Mutations in a minibinder against an RlpA-like barrel protein

The target was the RlpA-like protein double-psi beta-barrel domain-containing protein from Actinomycetota.

Target sequence: MLAVAVAVFVAHRHRHHLVLPAGAGPWYGALAAAFSPAGRTVCGVKVGIDTVGVGHQQLPCGVRLYVRFGDRTVLTNVIDRGDVPPGRGLNLTPKLAELLGVEGTQRVEWRFTR

Starting binder, the first parent: ESKKEIKKILKKMLRIAKELLKQAKSPEEKIKLEFPIEALELYKEYIDEGKEVFIESFKDFIKDFFDVVSEFSGTESFSDFSKSEFEKFFKKLQ

Folding the sequences together gives this model.
Amino acid sequence: MLAVAVAVFVAHRHRHHLVLPAGAGPWYGALAAAFSPAGRTVCGVKVGIDTVGVGHQQLPCGVRLYVRFGDRTVLTNVIDRGDVPPGRGLNLTPKLAELLGVEGTQRVEWRFTR
Amino acid sequence: ESKKEIKKILKKMLRIAKELLKQAKSPEEKIKLEFPIEALELYKEYIDEGKEVFIESFKDFIKDFFDVVSEFSGTESFSDFSKSEFEKFFKKLQ
Repeated sequence: MLAVAVAVFVAHRHRHHLVLPAGAGPWYGALAAAFSPAGRTVCGVKVGIDTVGVGHQQLPCGVRLYVRFGDRTVLTNVIDRGDVPPGRGLNLTPKLAELLGVEGTQRVEWRFTR
Repeated sequence: ESKKEIKKILKKMLRIAKELLKQAKSPEEKIKLEFPIEALELYKEYIDEGKEVFIESFKDFIKDFFDVVSEFSGTESFSDFSKSEFEKFFKKLQ
């Protein structure tokens, strides 16, 4: 029983093809830079001085993400699509860039919350 | 209606991406495929829950998905099949 349960657990952790990771999904690397959209974003968010959020060109509004840079990690969400850095890049609100310590264009890591 | 049609396309895209993930040989290849799979699940969830989907973000995602599939499949069976359905679907979004 125990040995079988351990073997199933180990095999399950090595299979990524058809099952979404349960809180163990990968950290995606992305170029990130601060942005300051005028007015409301396409997600209906008015970006103020204290607004924490990201822009992403492919993900739907409201998707929650962990974003990390160096030794800092912040839980946030998609609030805009904007002109992101190349690839699957992130725009950061100025407040989020400040919290992470991101200056200019930097490579950060992000992941889904599940 | 467009909601039913979108879900049908998303299911097919999921099947394609998951099949490619089975064939992935490196952590880099797996990560490239895991993003579109997770994004497809999120879009499907939004549609199921009646959440509004911003069309321009969805179009950008579909373009990204097509680029990923083309990079990995390279085979006519996956690329050509998805390309034809993508073009028909994309025109309806216009």

All structures were computed models, and all binding outcomes were predictions drawn from them rather than measurements.

With Glu34→Leu, Tyr43→His, Phe54→Asp and Ser57→Gly, predicted affinity fell far below the parent's. In the parent, Tyr43 lay against target Pro60 and hydrogen-bonded to the backbone of target Gln58, while Phe54, in a loop, rested on target Val42 and Arg81. Glu34 met target Pro26, and Ser57 made only glancing contacts. The mutant could not be placed reliably, but histidine may have been too short for the hydrogen bond and aspartate too polar for target Val42.

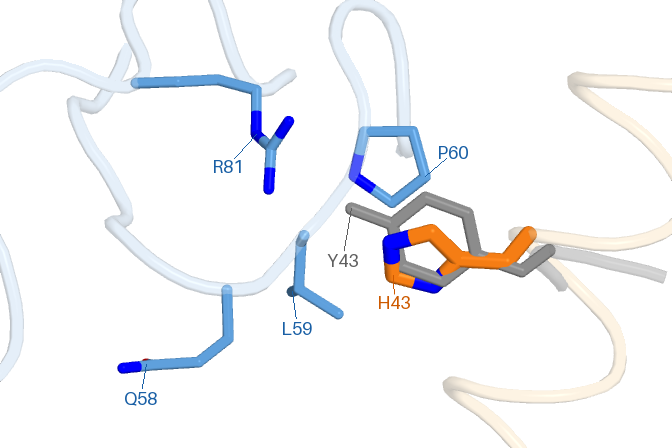
Tyr43→His near target Gln58 and Pro60, with the old side chain gray, the new one orange and target residues blue. In every panel, a dashed line is a polar contact in that particular model; some don't hold up in repeat predictions, and the text doesn't count them.

The model suggested that Ile31→Val with Glu41→Asp greatly loosened binding. Val31 kept isoleucine's contact with target Tyr28 and added target Pro26, while either acid at position 41 only grazed target Arg114. Binder Glu45 even gained a salt bridge to target Arg114, and binder Ser57 a hydrogen bond to target Arg81, so the contacts did not explain the loss.

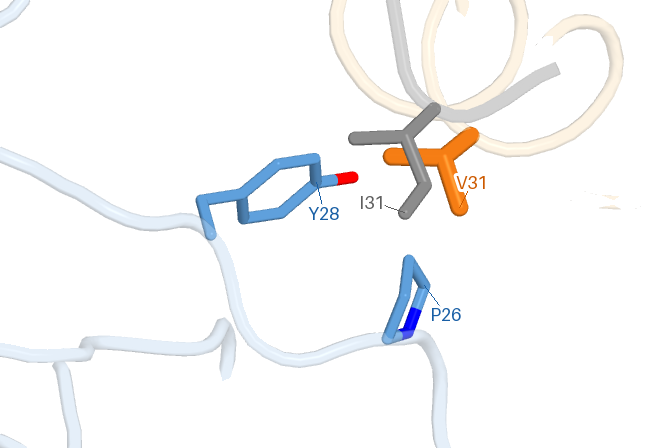
Ile31→Val beside target Pro26 and Tyr28.

Ile31→His, Leu42→Tyr, Tyr46→Arg and Asp64→Asn were predicted to make binding much weaker. The parent's Leu42 and Tyr46 covered a largely nonpolar patch of target Pro60, Cys61, Val63 and Phe112, and its Asp64 formed a salt bridge with target Arg88. No dependable complex emerged. Added bulk and charge probably suited the patch poorly, and neutral asparagine could not replace the ion pair.

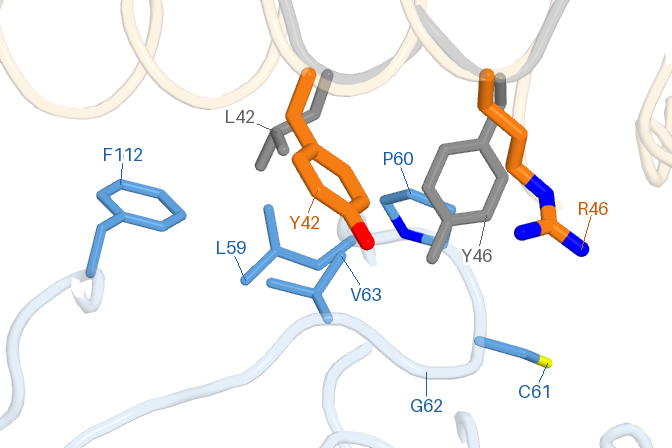
Leu42→Tyr and Tyr46→Arg overlaid on the parent's pose, near target Pro60, Val63 and Phe112.

For Ile16→Thr with Ala39→Val, the prediction was better binding. Ala39, on the binder's second helix, had scarcely reached target Leu59, whereas the larger valine settled against it. Position 16 had no lasting target contact in either form, so improved nonpolar filling at 39 was the likelier cause, although neither mutation was tested alone. Binder Glu45 also gained a salt bridge to target Arg114, while binder Glu34 and Phe35 eased away from target Pro26 and Leu59, respectively. This mutant became the parent.

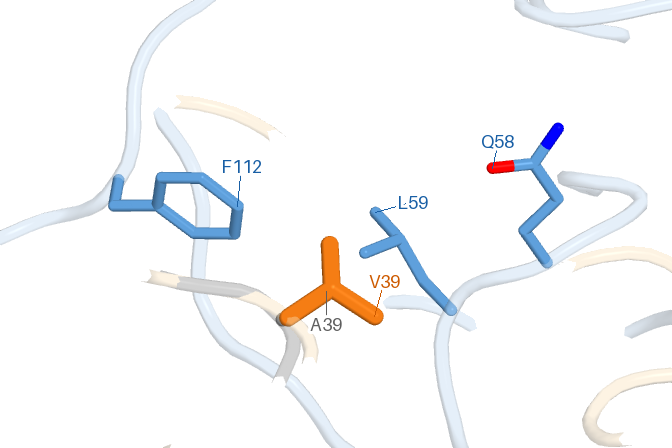
Ala39→Val among target Gln58, Leu59 and Phe112.

Modelled with the target, the Glu41→Gln and Phe54→Thr mutant seemed a far weaker binder than the new parent. Glu41 had only brushed target Arg114, but Phe54 had leaned on target Val42 and Arg81. The mutant's placement was uncertain, though a small threonine would plausibly cover much less of that surface than a ring.

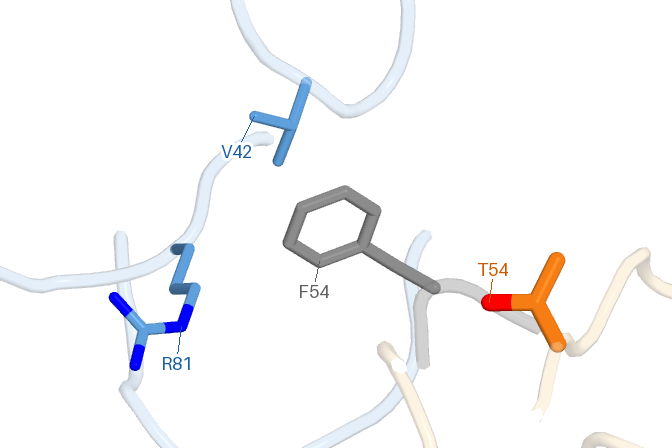
Phe54→Thr overlaid on the parent's pose, beside target Val42 and Arg81.

Leu42→His, Tyr43→Phe, Tyr46→Ala and Glu56→Gln made the design bind far worse in the prediction. No convincing arrangement was found. Histidine brought polarity to where leucine had met target Val63 and Phe112, and both tyrosines lost the hydroxyls that presumably bonded to the target backbone. Any of these changes could have contributed.

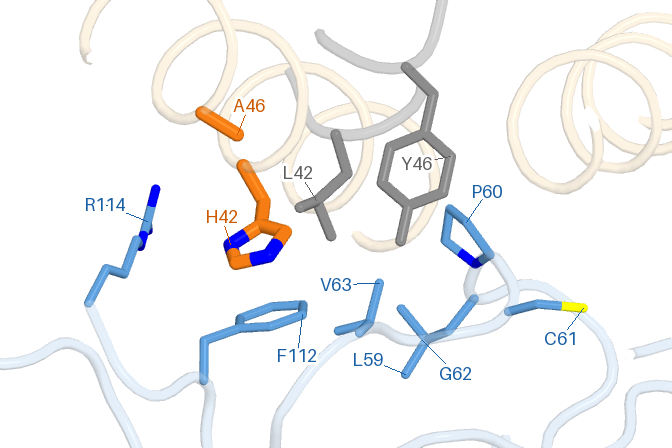
Leu42→His and Tyr46→Ala near target Pro60, Cys61, Val63 and Phe112.

For Tyr43→His with Ser57→Asn, computed affinity dropped steeply. Both parent residues had engaged target Gln58, Tyr43 by a hydrogen bond to its backbone and Ser57 by close contact. Histidine may have fallen short, or asparagine may have crowded the site, but the model was too uncertain to distinguish these possibilities.

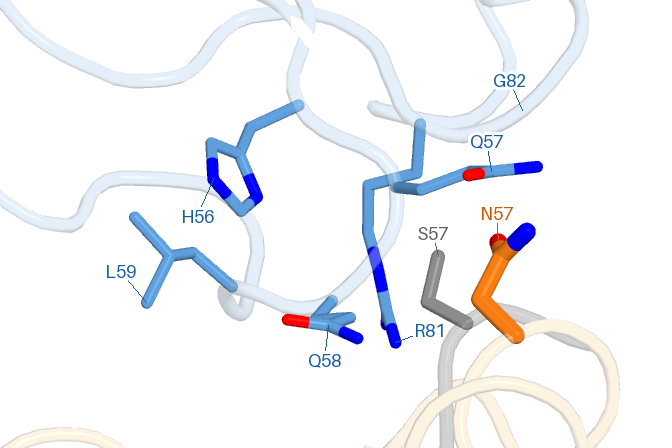
Ser57→Asn near target Gln57, Gln58 and Arg81.

Modelling indicated that Glu38→Asn with Glu56→Val loosened binding sharply. Glu38 had lain against target Phe112 and paired with target Arg114, while Glu56 had rested on target Arg81. The mutant had no well-defined position, perhaps because each mutation removed a negative charge beside a target arginine.

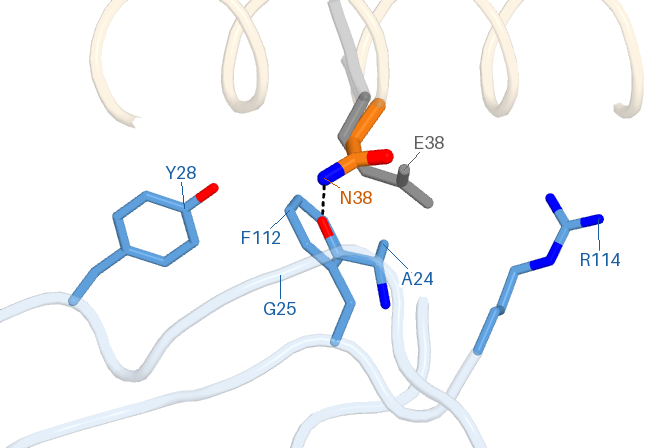
Glu38→Asn near target Tyr28, Phe112 and Arg114.

Glu38→Arg, Val39→Asn, Leu42→Glu and Glu56→Ala were expected to leave binding much weaker. The complex was unreliable, but the parent's contacts suggested several mismatches. Arg38 would face the like charge of target Arg114, and polar groups would replace the hydrocarbon that had covered target Leu59, Val63 and Phe112.

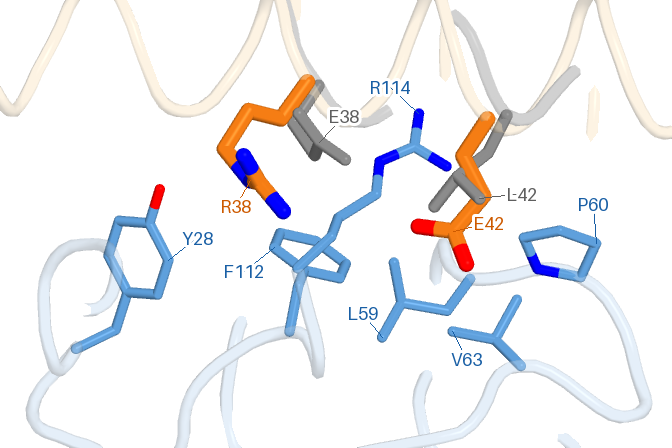
Leu42→Glu and Glu38→Arg overlaid on the parent's pose, near target Val63, Phe112 and Arg114.

For Tyr46→Ala with Phe86→Ile, the computed verdict was worse binding. Tyr46 had lain across target Pro60, Cys61 and Val63, hydrogen-bonding to the backbone of the latter two, and alanine kept none of this. Binder Ile31 also lost its contact with target Tyr28. Position 86 had no stable target contact before or after, which pointed to the missing tyrosine, although an effect on the binder's fold remained possible.

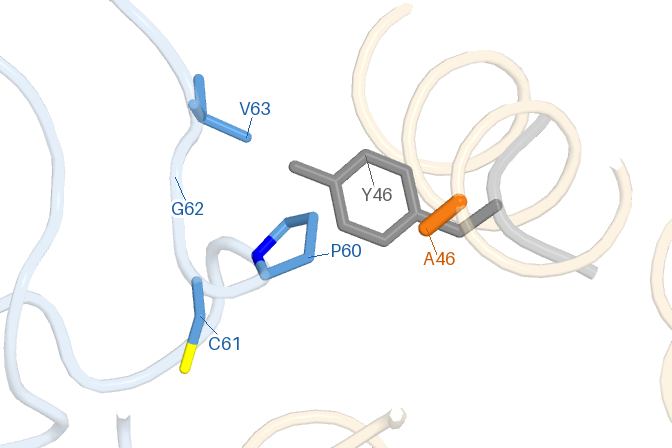
Tyr46→Ala beside target Pro60, Cys61 and Val63.

The mutant carrying Ile31→Val, Glu34→Val, Tyr46→Asn and Ser57→Tyr appeared in the model to be a much poorer binder. Its position could not be established. Asparagine lacked the ring that had spanned target Pro60, Cys61 and Val63, and tyrosine may have been too large for serine's place against target Gln58.

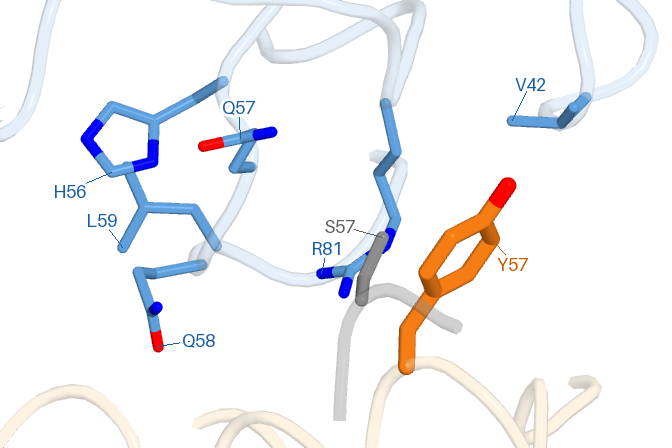
Ser57→Tyr near target Gln57, Gln58 and Arg81.

Phe35→Ile, Tyr43→Met, Glu56→Tyr and Asp64→Leu made predicted binding far worse. The parent's Phe35 nestled among target Tyr28, Gln58, Arg88, Trp110 and Phe112, an aromatic-rich site that a smaller, branched isoleucine would probably fill less well. The mutant, which found no clear binding mode, also lacked the groups that had bonded to target Gln58 and Arg88.

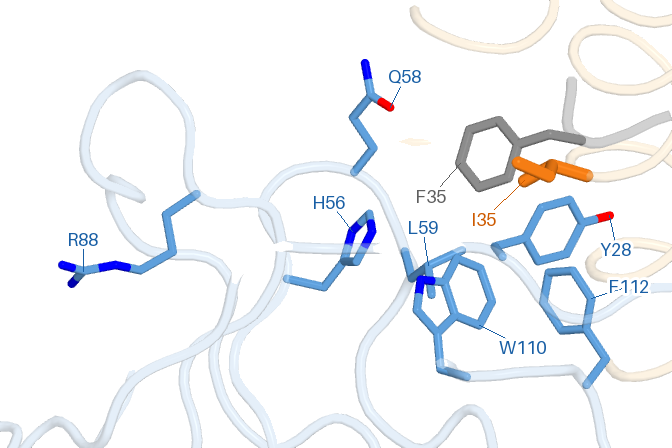
Phe35→Ile among target Tyr28, Arg88, Trp110 and Phe112.

With Tyr43→Phe and Phe54→Tyr, expected affinity fell a long way. One hydroxyl was removed near target Gln58 and another added near target Val42 and Arg81. Loss of Tyr43's hydrogen bond to the target backbone was a reasonable explanation, but there was no trustworthy complex to confirm it.

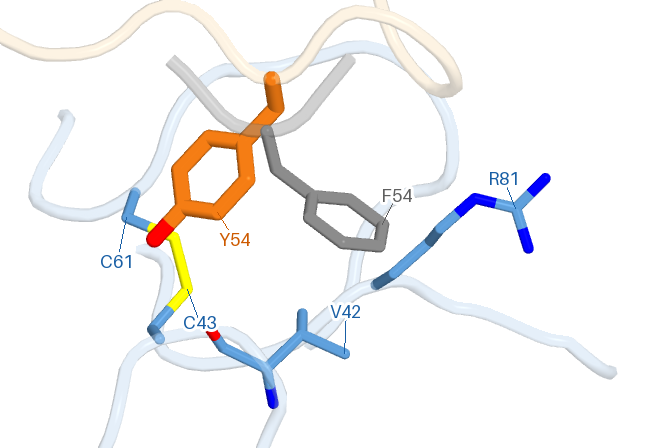
Phe54→Tyr overlaid on the parent's pose, near target Val42 and Arg81.

The calculation suggested that Tyr43→Phe with Phe54→Trp also loosened binding greatly. Again the binder's placement was unresolved. Tryptophan might have fitted poorly against target Val42 and Arg81, but the change shared with the preceding mutant was the missing hydroxyl at binder position 43.

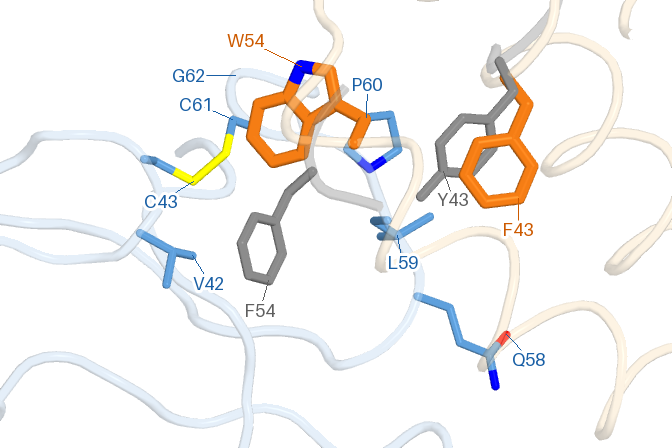
Phe54→Trp and Tyr43→Phe overlaid on the parent's pose, near target Val42, Gln58 and Pro60.

Pro36→Ser, Glu38→Ala, Tyr43→Met and Asp60→Glu were predicted to weaken binding severely. Pro36 had only skimmed target Arg88, and Glu60 retained the charge with which aspartate had paired with target Arg81. In the absence of a credible complex, suspicion fell more on Ala38 and Met43, which could not reproduce the bonds to target Arg114 and Gln58.

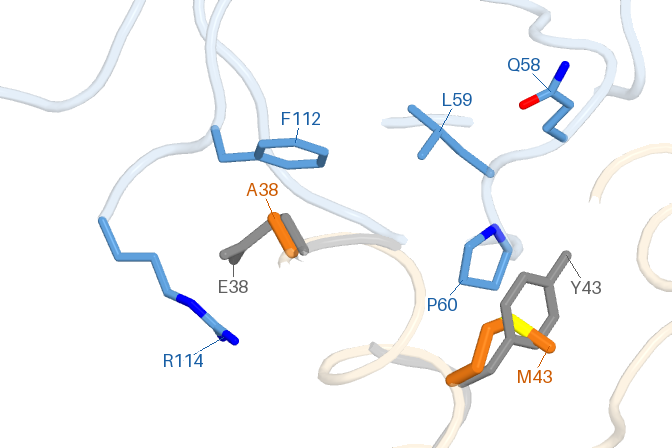
Tyr43→Met and Glu38→Ala overlaid on the parent's pose, near target Gln58, Pro60 and Arg114.

For Tyr46→Ala, Asp60→Asn, Phe61→Leu and Asp64→Phe, the forecast was far worse binding. Ala46 again lost the tyrosine's contacts. On the binder's third helix, the salt bridges to target Arg81 and Arg88 vanished, and Leu61 and Phe64 hardly reached target Gln58. Binder Phe35 and Ser57 also slipped from target Arg88 and Gln58, respectively. The decline exceeded that of the Tyr46→Ala and Phe86→Ile mutant, suggesting that the third helix made its own contribution.

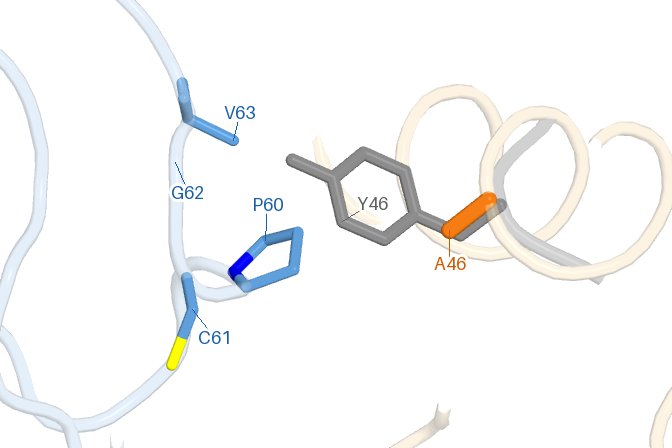
Tyr46→Ala facing target Pro60, Cys61, Gly62 and Val63.

As modelled, the Leu42→Gln and Glu56→Asp mutant looked a much weaker binder. It had no secure placement. Glutamine's amide was probably a poor substitute for leucine against target Val63 and Phe112, while aspartate kept the charge at 56 but may have lacked the reach to lie along target Arg81.

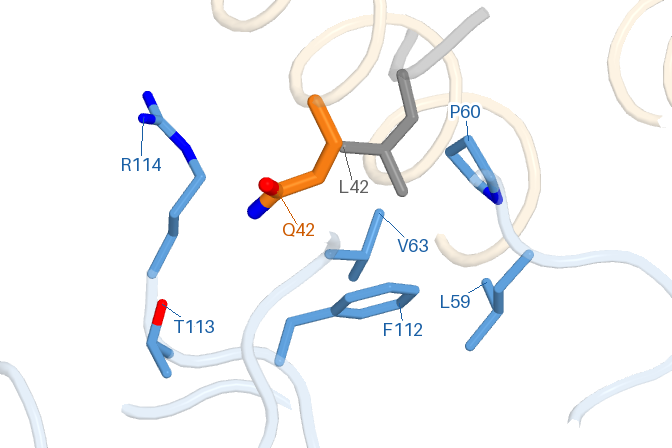
Leu42→Gln near target Val63 and Phe112.

Phe35→Leu, Tyr46→Trp, Phe61→His and Val68→Leu made computed binding far worse. Leu35 offered no ring to target Tyr28, Trp110 and Phe112, and Trp46 no hydroxyl to the backbone of target Cys61 and Val63. Phe61 had met target Gln58, whereas Val68 was peripheral. The complex was doubtful, but the result suggested that similar hydrophobic character alone was not enough.

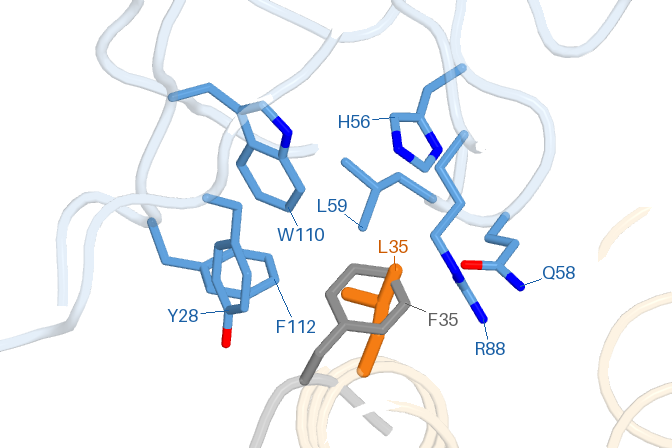
Phe35→Leu among target Tyr28, Trp110 and Phe112.

With Ile31→Lys, Glu34→Leu, Phe54→Tyr and Ser70→Lys, predicted affinity rose above the parent's. Where Ile31 had touched target Tyr28, Lys31 lay along target Pro26 and hydrogen-bonded to the backbone of target Trp27, as suits a long chain with a polar tip. Leu34 brought a nonpolar surface against that proline, which Glu34 had only grazed. Tyr54 preserved the contacts with target Val42 and Arg81, and position 70 still made no persistent contact. No mutation was isolated, but the new contacts favored 31 and 34 as the cause, and the tolerance of Tyr54 further implicated Tyr43→Phe in their earlier pairing. All four mutations were kept.

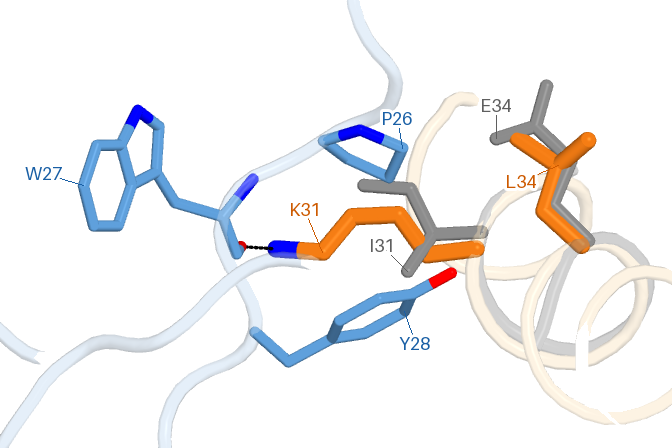
Ile31→Lys and Glu34→Leu beside target Pro26, Trp27 and Tyr28.

This mutant, which also inherited Ile16→Thr and Ala39→Val, was the best design overall. Its interface was modelled with confidence, and it was predicted to bind far better than the starting binder.

Final sequence: ESKKEIKKILKKMLRTAKELLKQAKSPEEKKKLLFPIEVLELYKEYIDEGKEVYIESFKDFIKDFFDVVKEFSGTESFSDFSKSEFEKFFKKLQ

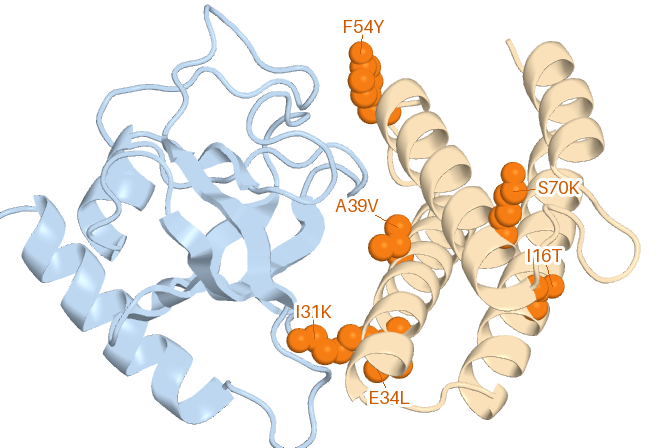
The final complex, with the target pale blue, the binder pale orange and the side chains that differ from the start as orange spheres.

The predictions favored a binder whose second helix carried Phe35 in the target's aromatic site, nonpolar Val39 and Leu42 over target Leu59, Val63 and Phe112, and tyrosines at 43 and 46 to combine ring contact with hydrogen bonds to the target backbone. Around this center they favored acids facing the target's arginines: Glu38 and Glu45 at Arg114, Glu56 and Asp60 at Arg81, and Asp64 at Arg88. Binder Ser57 and Phe61 adjoined target Gln58, phenylalanine or tyrosine served at 54, and Lys31 and Leu34 extended the interface around target Pro26.

They disfavored removing either tyrosine hydroxyl at 43 or 46, replacing the ring at 35 or 54, placing polar groups at 39 or 42, enlarging Ser57, and neutralizing or reversing the acids at 38, 56, 60 and 64. Because every mutant carried several changes, these preferences were inferred from combinations.